Side-chain swaps in a nanobody against a polyhydroxyalkanoic acid system protein

The target, a polyhydroxyalkanoic acid system protein from a Planctomycetota bacterium, has this sequence: MPRFSVEVPHSLTQEEAVGRVQGLLQRVKDKYQDQVSELEEAWTDNVLAFKFKTYGFKIGGKLTAAANNVKIDGELPIAAMMFKGRIEQTIRDELAKRLA

The binder, a 122-residue nanobody, starts as: QVQLQESGGGLVQAGGSLRLSCAVSGSTFGIVKMDWYRQAPGKQRELVASLYIGGETKYADSVKGRFTITRDNAKNTVYLQMNSLKPEDTAVYYCHATRAGPNNIFDIDHYWGQGTQVTVSS

Predicted structure:
């Protein structure tokens, strides 16, 4: 299973970073409601497990909000490999906006 | 840019079948969705069928079970197989593509073909 990984630094406290990323995926789904569906998310402490569907692909992974960064690690279907870089850039940009 | 050229339209008797083709050319990397729309005279353009790059398909209720959208990646061609045609299927049929942006997969561009006429006689 192909994987992707994004890491964004922040200068917030860990508690602030967790707060900033709470609801992030729902806001992305609301903003891009024609392209994103089947959102599932579950928090355990500072780790968010997530899944969603876009363009017929299921994408899932984990977000870890740590003291100095937020890291996302996920899996892509083989058919989505051609979009890996775009997916990573999209996630990086959205996450950076939230943590700024 | 993406160019779309439809073909395969024509006159067909009610109950008959027709297969439309949409040849896709240009900067096709990044296309995430292909659609067929149709527009009858005096009516709004309506979505008929969609094929997402992940393989999911969707159809308008009026064509479910009669129309099938498929893709041949080797030929860069999308098809609409239309079976059990009815006079109310008479329309210009348009191919449409959605392409994702290079930096944000949710920034999209839209491309339209010129259309091909389908006429179903009773």
């Amino acid at each position: 299973m192909p994987r992707f990984s994004v890491e964004v630094p922040h200068s917030l406290t860990q508690e602030e970073a967790v707060g900033r990323v709470q609801g992030l995926l729902q806001r992305v789904k609301d903003k891009y409601q024609d392209q994103v569906s089947e959102l599932e998310e579950a928090w355990t402490d500072n780790v968010l497990a997530f899944k969603f569907k876009t363009y017929g692909f299921k994408i899932g992974g984990k977000l870890t909000a740590a003291a100095n960064n937020v890291k996302i690690d996920g899996e892509l279907p083989i058919a989505a490999m051609m979009f890996k870089g775009r997916i990573e850039q999209t996630i990086r940009d959205e996450l950076a906006k939230r943590l700024a | 840019q993406v160019q779309l050229q439809e073909s395969g339209g024509g006159l067909v008797q009610a109950g008959g079948s027709l297969r439309l083709s949409c040849a896709v050319s240009g900067s096709t990397f990044g296309i995430v969705k292909m659609d067929w729309y149709r527009q009858a005279p005096g009516k709004q353009r309506e979505l008929v069928a969609s094929l997402y790059i992940g393989g999911e398909t969707k159809y308008a209720d009026s064509v479910k079970g009669r129309f099938t959208i498929t893709r041949d990646n080797a030929k860069n061609t999308v098809y609409l197989q239309m079976n059990s045609l009815k006079p109310e299927d008479t329309a210009v049929y348009y191919c449409h593509a959605t392409r994702a942006g290079p930096n944000n997969i949710f920034d999209i561009d839209h491309y339209w073909g010129q259309g091909t006429q389908v006429t179903v006689s009773s």

Residues are numbered sequentially along each chain, not by an antibody scheme. Nothing here is measured: structures and binding effects alike are computational predictions.

The target site combines a helical face (Met82, Phe83, Arg86, Gln89, Thr90, Asp93, Glu94), strand residues (Lys53, Thr54, Phe57) and loop residues (Tyr32, Gln35, Val36, Tyr55, Gly56). The binder's CDR1 meets it through Phe29 and Val32, CDR2 through Tyr52, Ile53, Gly54 and Glu56, and CDR3 through Ala100, Asn104, Ile105 and Phe106. Each swap changes the binder, and each mutant is compared with the working design, the best sequence so far.

1. If the binder undergoes I31R and I105V, its complex with the target is predicted to form far less readily. The mutant cannot be placed reliably. Binder Ile31 only grazes target Phe83, but Ile105 rests against target Tyr55, Phe83, Ile87 and Thr90. A shorter valine may underfill that space, or arginine may suit its aromatic neighbor poorly. The starting sequence remains the working design.

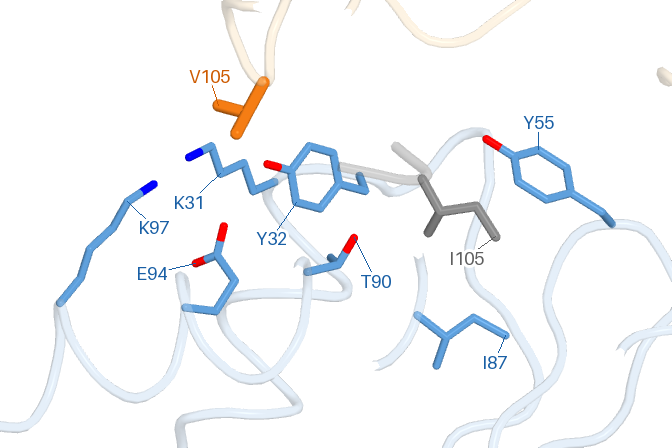
I105V laid onto the earlier pose near target Tyr55, Ile87 and Thr90, with the old side chain gray, the new one orange and target residues blue. These views use one predicted model apiece and draw its polar contacts as dashes; only those that persist from model to model count as bonds in the text.

2. Once I53V and G101S are made, the binder is expected to grip about as tightly as the working design does. Binder Val53, one carbon smaller than isoleucine, still lies against target Phe57 and Phe83, while Ser101 skims target Arg86 as glycine does. A smaller hydrophobic group seems sufficient for these rings, but neither swap is kept.

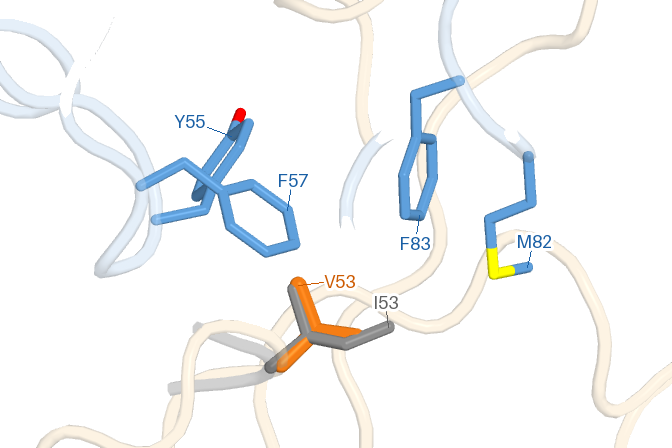
I53V with target Tyr55, Phe57, Met82 and Phe83.

3. In the I31L, I53V, E56A, G101Y variant, the predicted bond with the target is much weaker. No dependable arrangement emerges. Since I53V is tolerated in mutant 2, suspicion falls on the others: binder Ala56 cannot keep the salt bridge to target Lys53, Tyr101 adds bulk near target Arg86, and Leu31 changes shape near target Phe83.

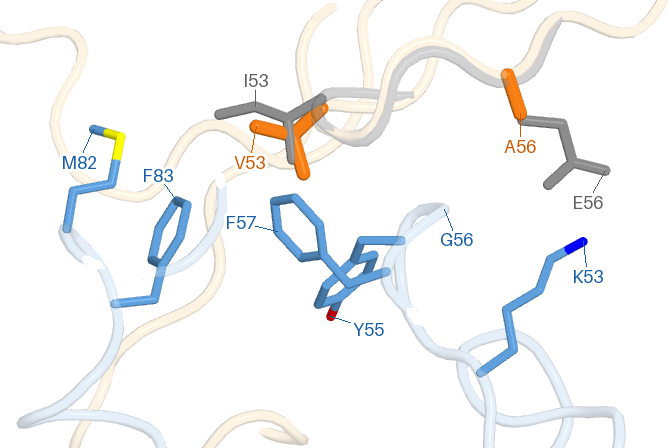
I53V and E56A laid onto the earlier pose, with target Lys53, Phe57 and Phe83.

4. When you put G30S, V32I, N103S and D109K into the binder, computed affinity falls sharply. Binder Ser30 gains a hydrogen bond to target Arg86, the Ser103 backbone gains one to target Thr90, and Ile32 still meets target Tyr55 and Phe83. Lys109 stays clear of the target. However, binder Phe29 and Ala100 lose their hold on Arg86, and binder Gly54 loses its backbone bond to Tyr55. New hydrogen bonds apparently need not repay the loss of existing contacts.

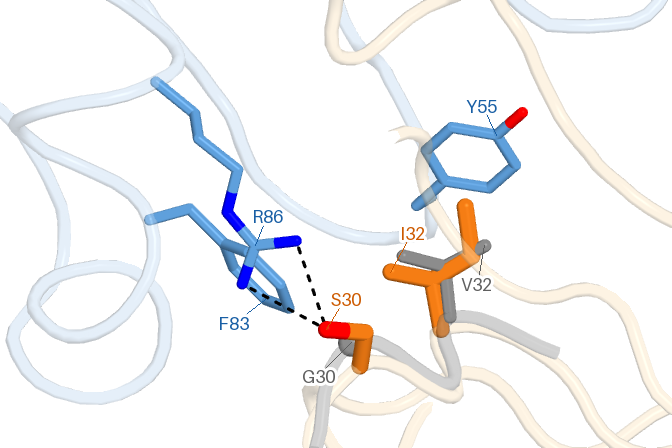
V32I and G30S with target Tyr55, Phe83 and Arg86.

5. From what the model says, G101S with P102W likely diminishes binding. Both binder positions only brush target Arg86, before and after, so the contacts offer no explanation. Because G101S is tolerated in mutant 2, P102W is the likelier cause, perhaps because proline's ring helps hold CDR3 in shape.

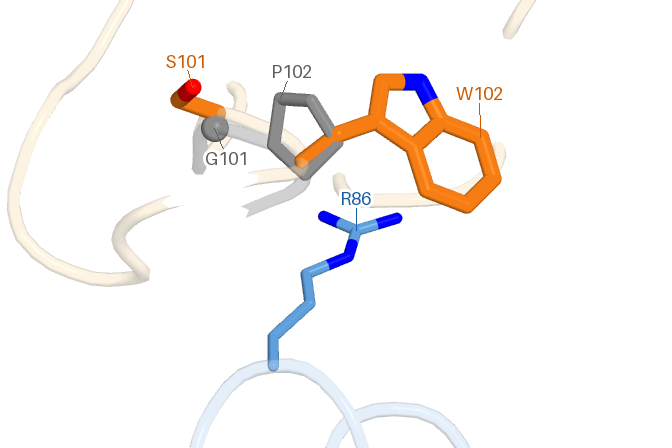
G101S and P102W beside target Arg86.

6. Y52T and N104H, when placed in the working design, favorably shift predicted binding. Binder Thr52 keeps contact with target Tyr55 and adds a hydrogen bond to its backbone. Where binder Asn104 hydrogen-bonds to target Tyr32, histidine lies against Tyr32 and Thr90 and bonds to Glu94, its ring supplying both a flat surface and polar nitrogens. Nearby, binder Ile105 trades target Ile87 for Arg86, and Phe106 trades target Thr90 for Thr54. Either swap could account for the gain, and both enter the new working design.

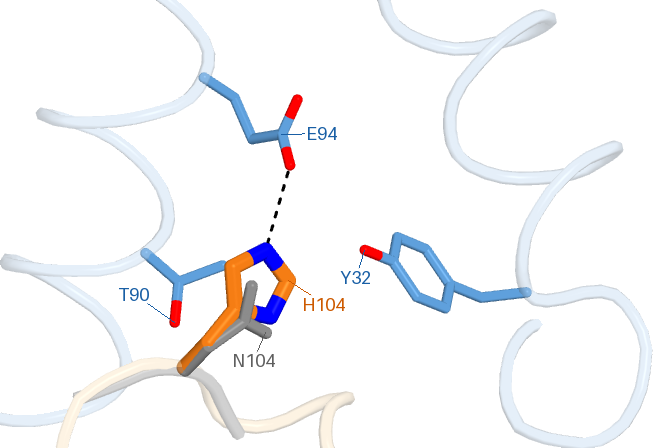
N104H with target Tyr32, Thr90 and Glu94.

7. If the binder undergoes V32N and F106Y, the complex is predicted to form much less readily. The model finds no trustworthy fit. Binder Val32 normally touches the rings of target Tyr55 and Phe83, while Phe106 nestles among target Tyr32, Gln35, Val36, Thr54 and Tyr55. Both swaps bring polar groups into these sheltered places, where they may lose water without finding partners.

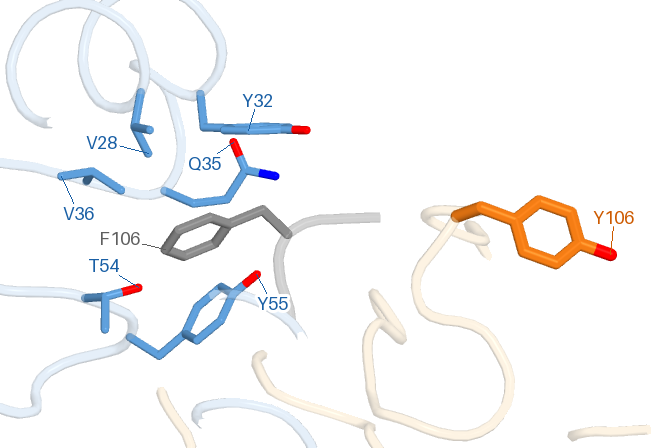
F106Y laid onto the earlier pose among target Tyr32, Gln35, Val36, Thr54 and Tyr55.

8. Once G30N and F106D are made, the modelled grip is looser than that of the working design. Binder Asp106 touches and hydrogen-bonds to target Tyr32 but gives up the rest of phenylalanine's pocket, and Asn30 merely grazes target Met82. Despite some new contacts elsewhere, binder Phe29 and Ala100 release target Arg86, Ile53 leaves target Phe83, and Glu56 approaches the like charge of target Glu38. A small acid seems a poor substitute for the ring, though G30N may share the blame.

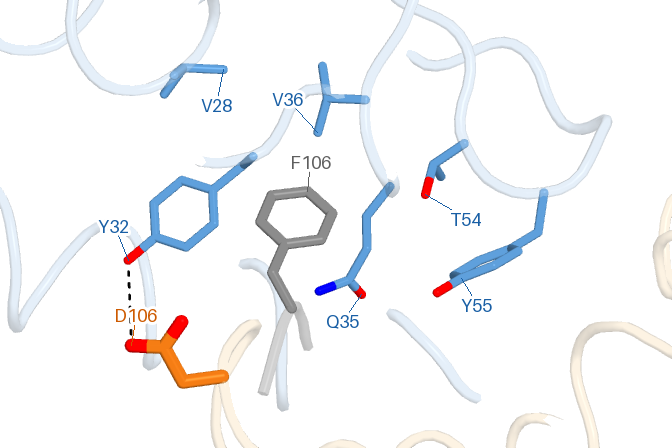
F106D with target Tyr32, Gln35, Val36, Thr54 and Tyr55.

9. In the V32Y, T52V, I53M, P102Q variant, the computed bond is far weaker. Its placement is too uncertain to give new contacts. Binder Val52 lacks the hydroxyl that bonds to the backbone of target Tyr55, and larger or longer side chains at binder positions 32 and 53 may crowd target Phe83. The proline in CDR3 is also gone, so no single cause stands out.

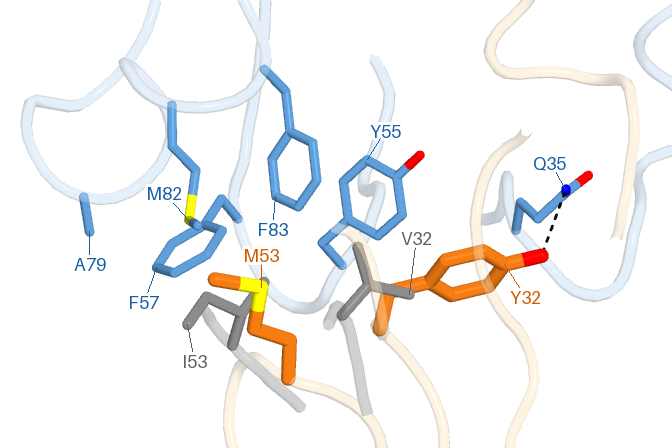
I53M and V32Y with target Tyr55, Phe57 and Phe83.

10. When you put G30S, T52Y, I53V and H104G into the binder, predicted affinity drops steeply. Binder Tyr52 touches target Tyr55 without threonine's hydrogen bond, and Gly104 has no side chain to reach target Tyr32 or Glu94. Val53 keeps its aromatic partners, but binder Phe29 and Ala100 again let go of target Arg86. The mutant thus forfeits the contacts gained at positions 52 and 104, and Ser30 may add to the cost.

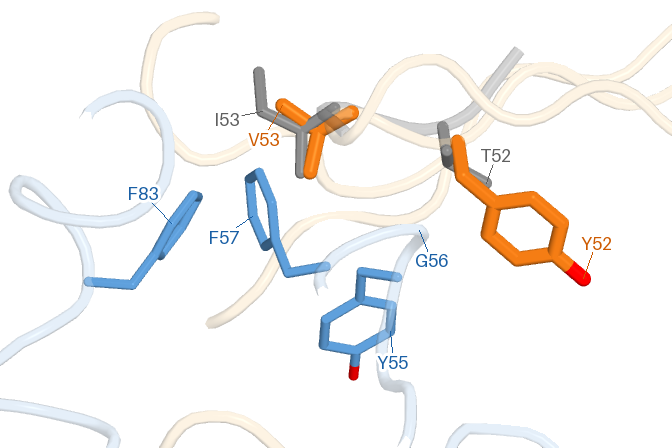
I53V and T52Y with target Tyr55, Gly56, Phe57 and Phe83.

11. From what the model says, G30F, G54Y, H104I and I108Y together likely diminish binding greatly. No credible complex results. Binder Gly54 pairs backbone to backbone with target Tyr55, a close approach that may leave no room for a ring. Ile104 cannot hydrogen-bond to target Glu94, and the other swaps add bulk at lightly touching positions.

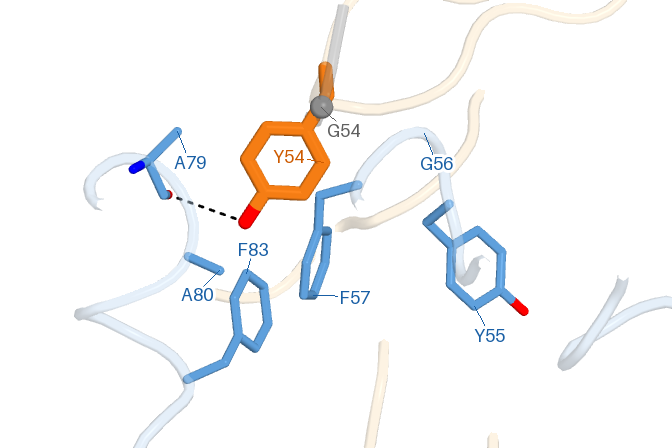
G54Y with target Tyr55, Gly56, Phe57 and Phe83.

12. G30E, E56Y, F106L and I108S, placed in the working design, shift predicted binding very unfavorably. The binder finds no settled position. Its Tyr56 lacks the charge that pairs with target Lys53, and Leu106, though hydrophobic, lacks the flat face that phenylalanine offers target Tyr32 and Tyr55. Either loss is a plausible cause, but the swaps at the lightly touching positions 30 and 108 cannot be excluded.

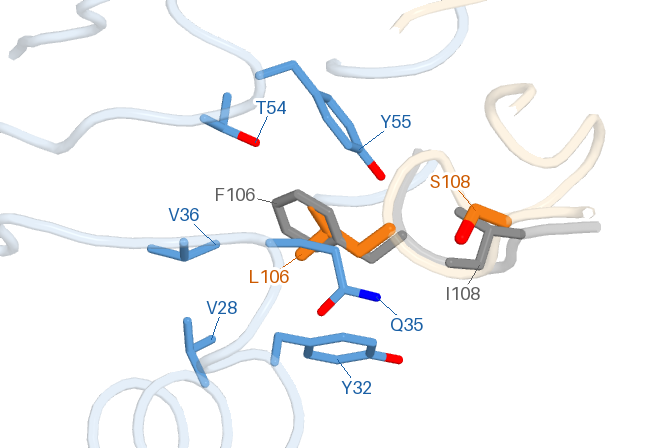
F106L and I108S with target Tyr32, Gln35, Val36 and Tyr55.

13. If the binder undergoes P102E and H104S, the complex is expected to form less readily. Binder Glu102 makes no salt bridge with nearby target Arg86, and Ser104 appears too short to reach target Tyr32 or Glu94. Binder Ala100 also loses its bond to Arg86, and Ile105 parts from target Tyr55. Opposite charges placed near each other do not necessarily pair.

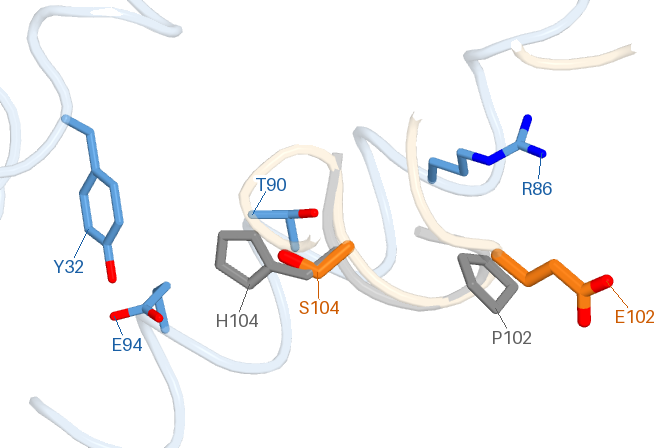
H104S and P102E with target Tyr32, Arg86, Thr90 and Glu94.

14. Once F29W, I105L, F106Y and D107W are made, the predicted grip is far looser. The model cannot seat this mutant with confidence. Binder Phe29 normally covers target Met82 and Arg86, and Ile105 and Phe106 fit closely on either side of target Tyr55. Even conservative swaps alter size or branching, which such surfaces may not tolerate, and Trp107 adds further bulk near target Tyr32.

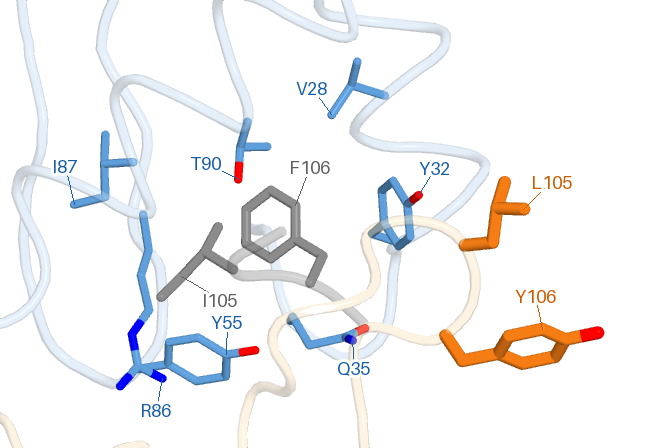
F106Y and I105L laid onto the earlier pose, with target Tyr32, Tyr55, Arg86 and Thr90.

15. In the F29Q, T52G, I53L, G54S variant, the modelled bond is weaker than in the working design. Binder Gln29 only skims target Met82 and Arg86, while Gly52 and Ile105 lose close contact with target Tyr55. CDR2 finds other bonds: binder Leu53 takes over the backbone pairing with Tyr55 while still touching target Phe57 and Phe83, and Ser54 bonds to the backbone of target Gly56. These apparently do not make up for the lost side-chain contact.

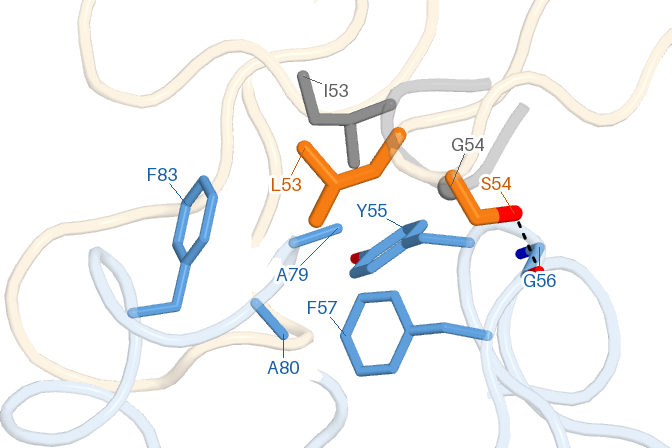
I53L and G54S with target Tyr55, Gly56, Phe57 and Phe83.

16. When you put V32I, T52E, G101I and D107Y into the binder, computed affinity falls a long way. No reliable geometry is available. Binder Glu52 cannot donate a side-chain hydrogen bond to the backbone of target Tyr55. Isoleucine may disturb the bond that the binder's Gly101 backbone makes to target Arg86 in the working design. The other swaps add bulk, with effects that cannot be separated.

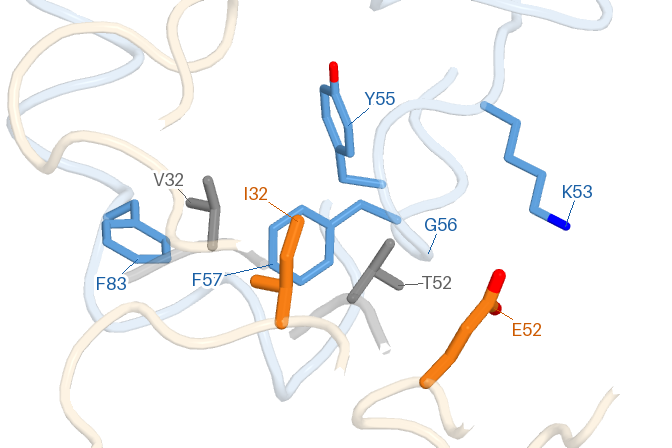
V32I and T52E with target Lys53, Tyr55 and Phe83.

17. From what the model says, E56G with H104F likely diminishes binding severely. Binder Gly56 loses the salt bridge to target Lys53. Phe104 abandons target Glu94 and takes roughly Ile105's place against target Tyr55, Phe83, Arg86 and Ile87, while binder Ile105 moves toward target Tyr32, Gln35 and Val36. CDR3 seems to slip by one residue, perhaps because a nonpolar ring prefers the hydrophobic patch. Either change could be costly.

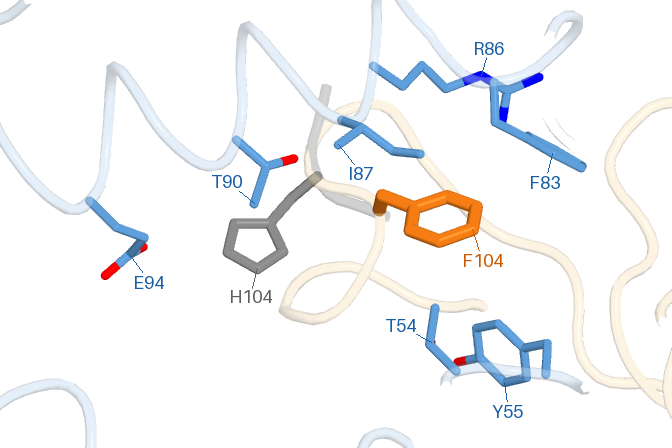
H104F with target Tyr55, Phe83, Arg86, Ile87, Thr90 and Glu94.

18. G30R, T52L, E56D and D107N, placed in the working design, shift predicted binding strongly for the worse. Binder Asp56 preserves the salt bridge to target Lys53, and Asn107 makes no lasting contact. Leu52 touches target Tyr55 and Gly56 but lacks threonine's hydrogen bond. Binder Arg30 lies against target Phe83 and Arg86, bringing like charges together, while binder Phe29, Ala100 and Ile105 all lose Arg86. Crowding or repulsion there is a reasonable inference.

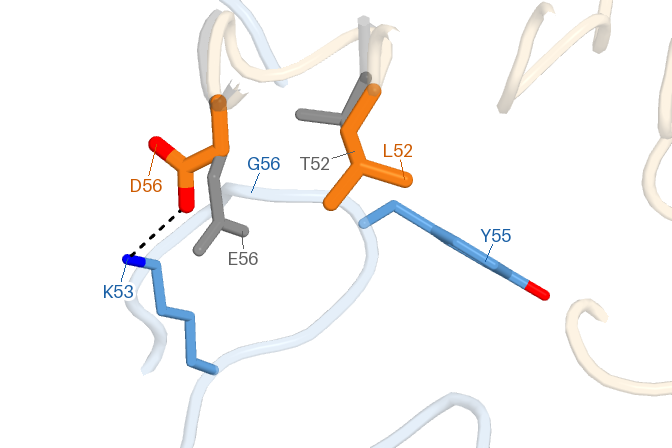
T52L and E56D with target Lys53, Tyr55 and Gly56.

19. If the binder undergoes T28I, I53V, N103R and I108T, the complex is predicted to form more readily. Binder Arg103 lays its long side chain against target Gln89, which asparagine only brushes. Val53 retains target Phe57 and Phe83, Thr108 grazes target Tyr55, and Ile28 has no steady partner. Binder Ile105 loses its contact with Tyr55, including a backbone bond, so the contacts explain the gain only partly. Arg103 is a plausible contributor, but is never tested alone. All four swaps are kept.

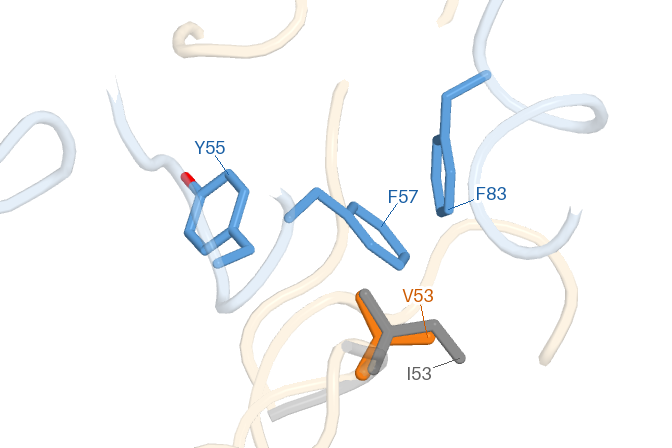
I53V with target Tyr55, Phe57 and Phe83.

Mutant 19 is the best design overall, carrying T28I, Y52T, I53V, N103R, N104H and I108T. It is predicted to bind better than the start, with moderate confidence in the modelled interface.

Its sequence is: QVQLQESGGGLVQAGGSLRLSCAVSGSIFGIVKMDWYRQAPGKQRELVASLTVGGETKYADSVKGRFTITRDNAKNTVYLQMNSLKPEDTAVYYCHATRAGPRHIFDTDHYWGQGTQVTVSS

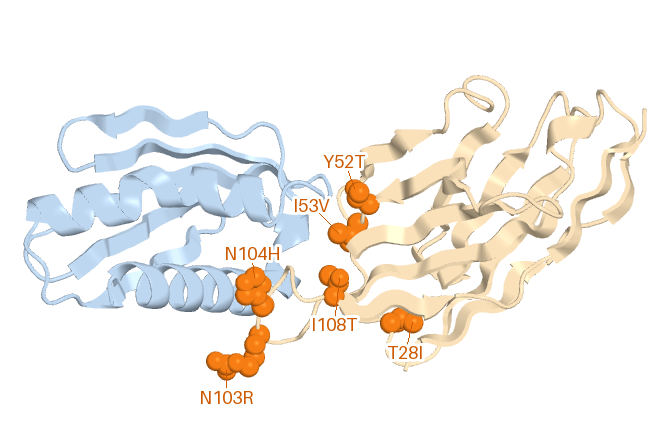
The final complex, with the target pale blue, the binder pale orange and side chains that differ from the start as orange spheres.

The predictions favor a binder that covers the target's hydrophobic surface with closely fitting side chains: Phe29 on target Met82, Val32 on target Tyr55 and Phe83, valine or isoleucine at 53 on target Phe57 and Phe83, Ile105 against the target helix, and Phe106 in the pocket beside target Tyr32 and Val36. Around these they favor specific polar partners: Thr52 and Gly54 for the backbone of target Tyr55, an acid at 56 for target Lys53, the Ala100 backbone for target Arg86, and His104 for target Tyr32 and Glu94. A long side chain at 103 may add contact with target Gln89.

Most swaps come in groups, so the cautions are inferences. The predictions disfavor replacing binder Gly30 or Pro102, crowding target Arg86, removing the acid at binder position 56, and changing the shape or polarity of binder Val32, Ile105 or Phe106.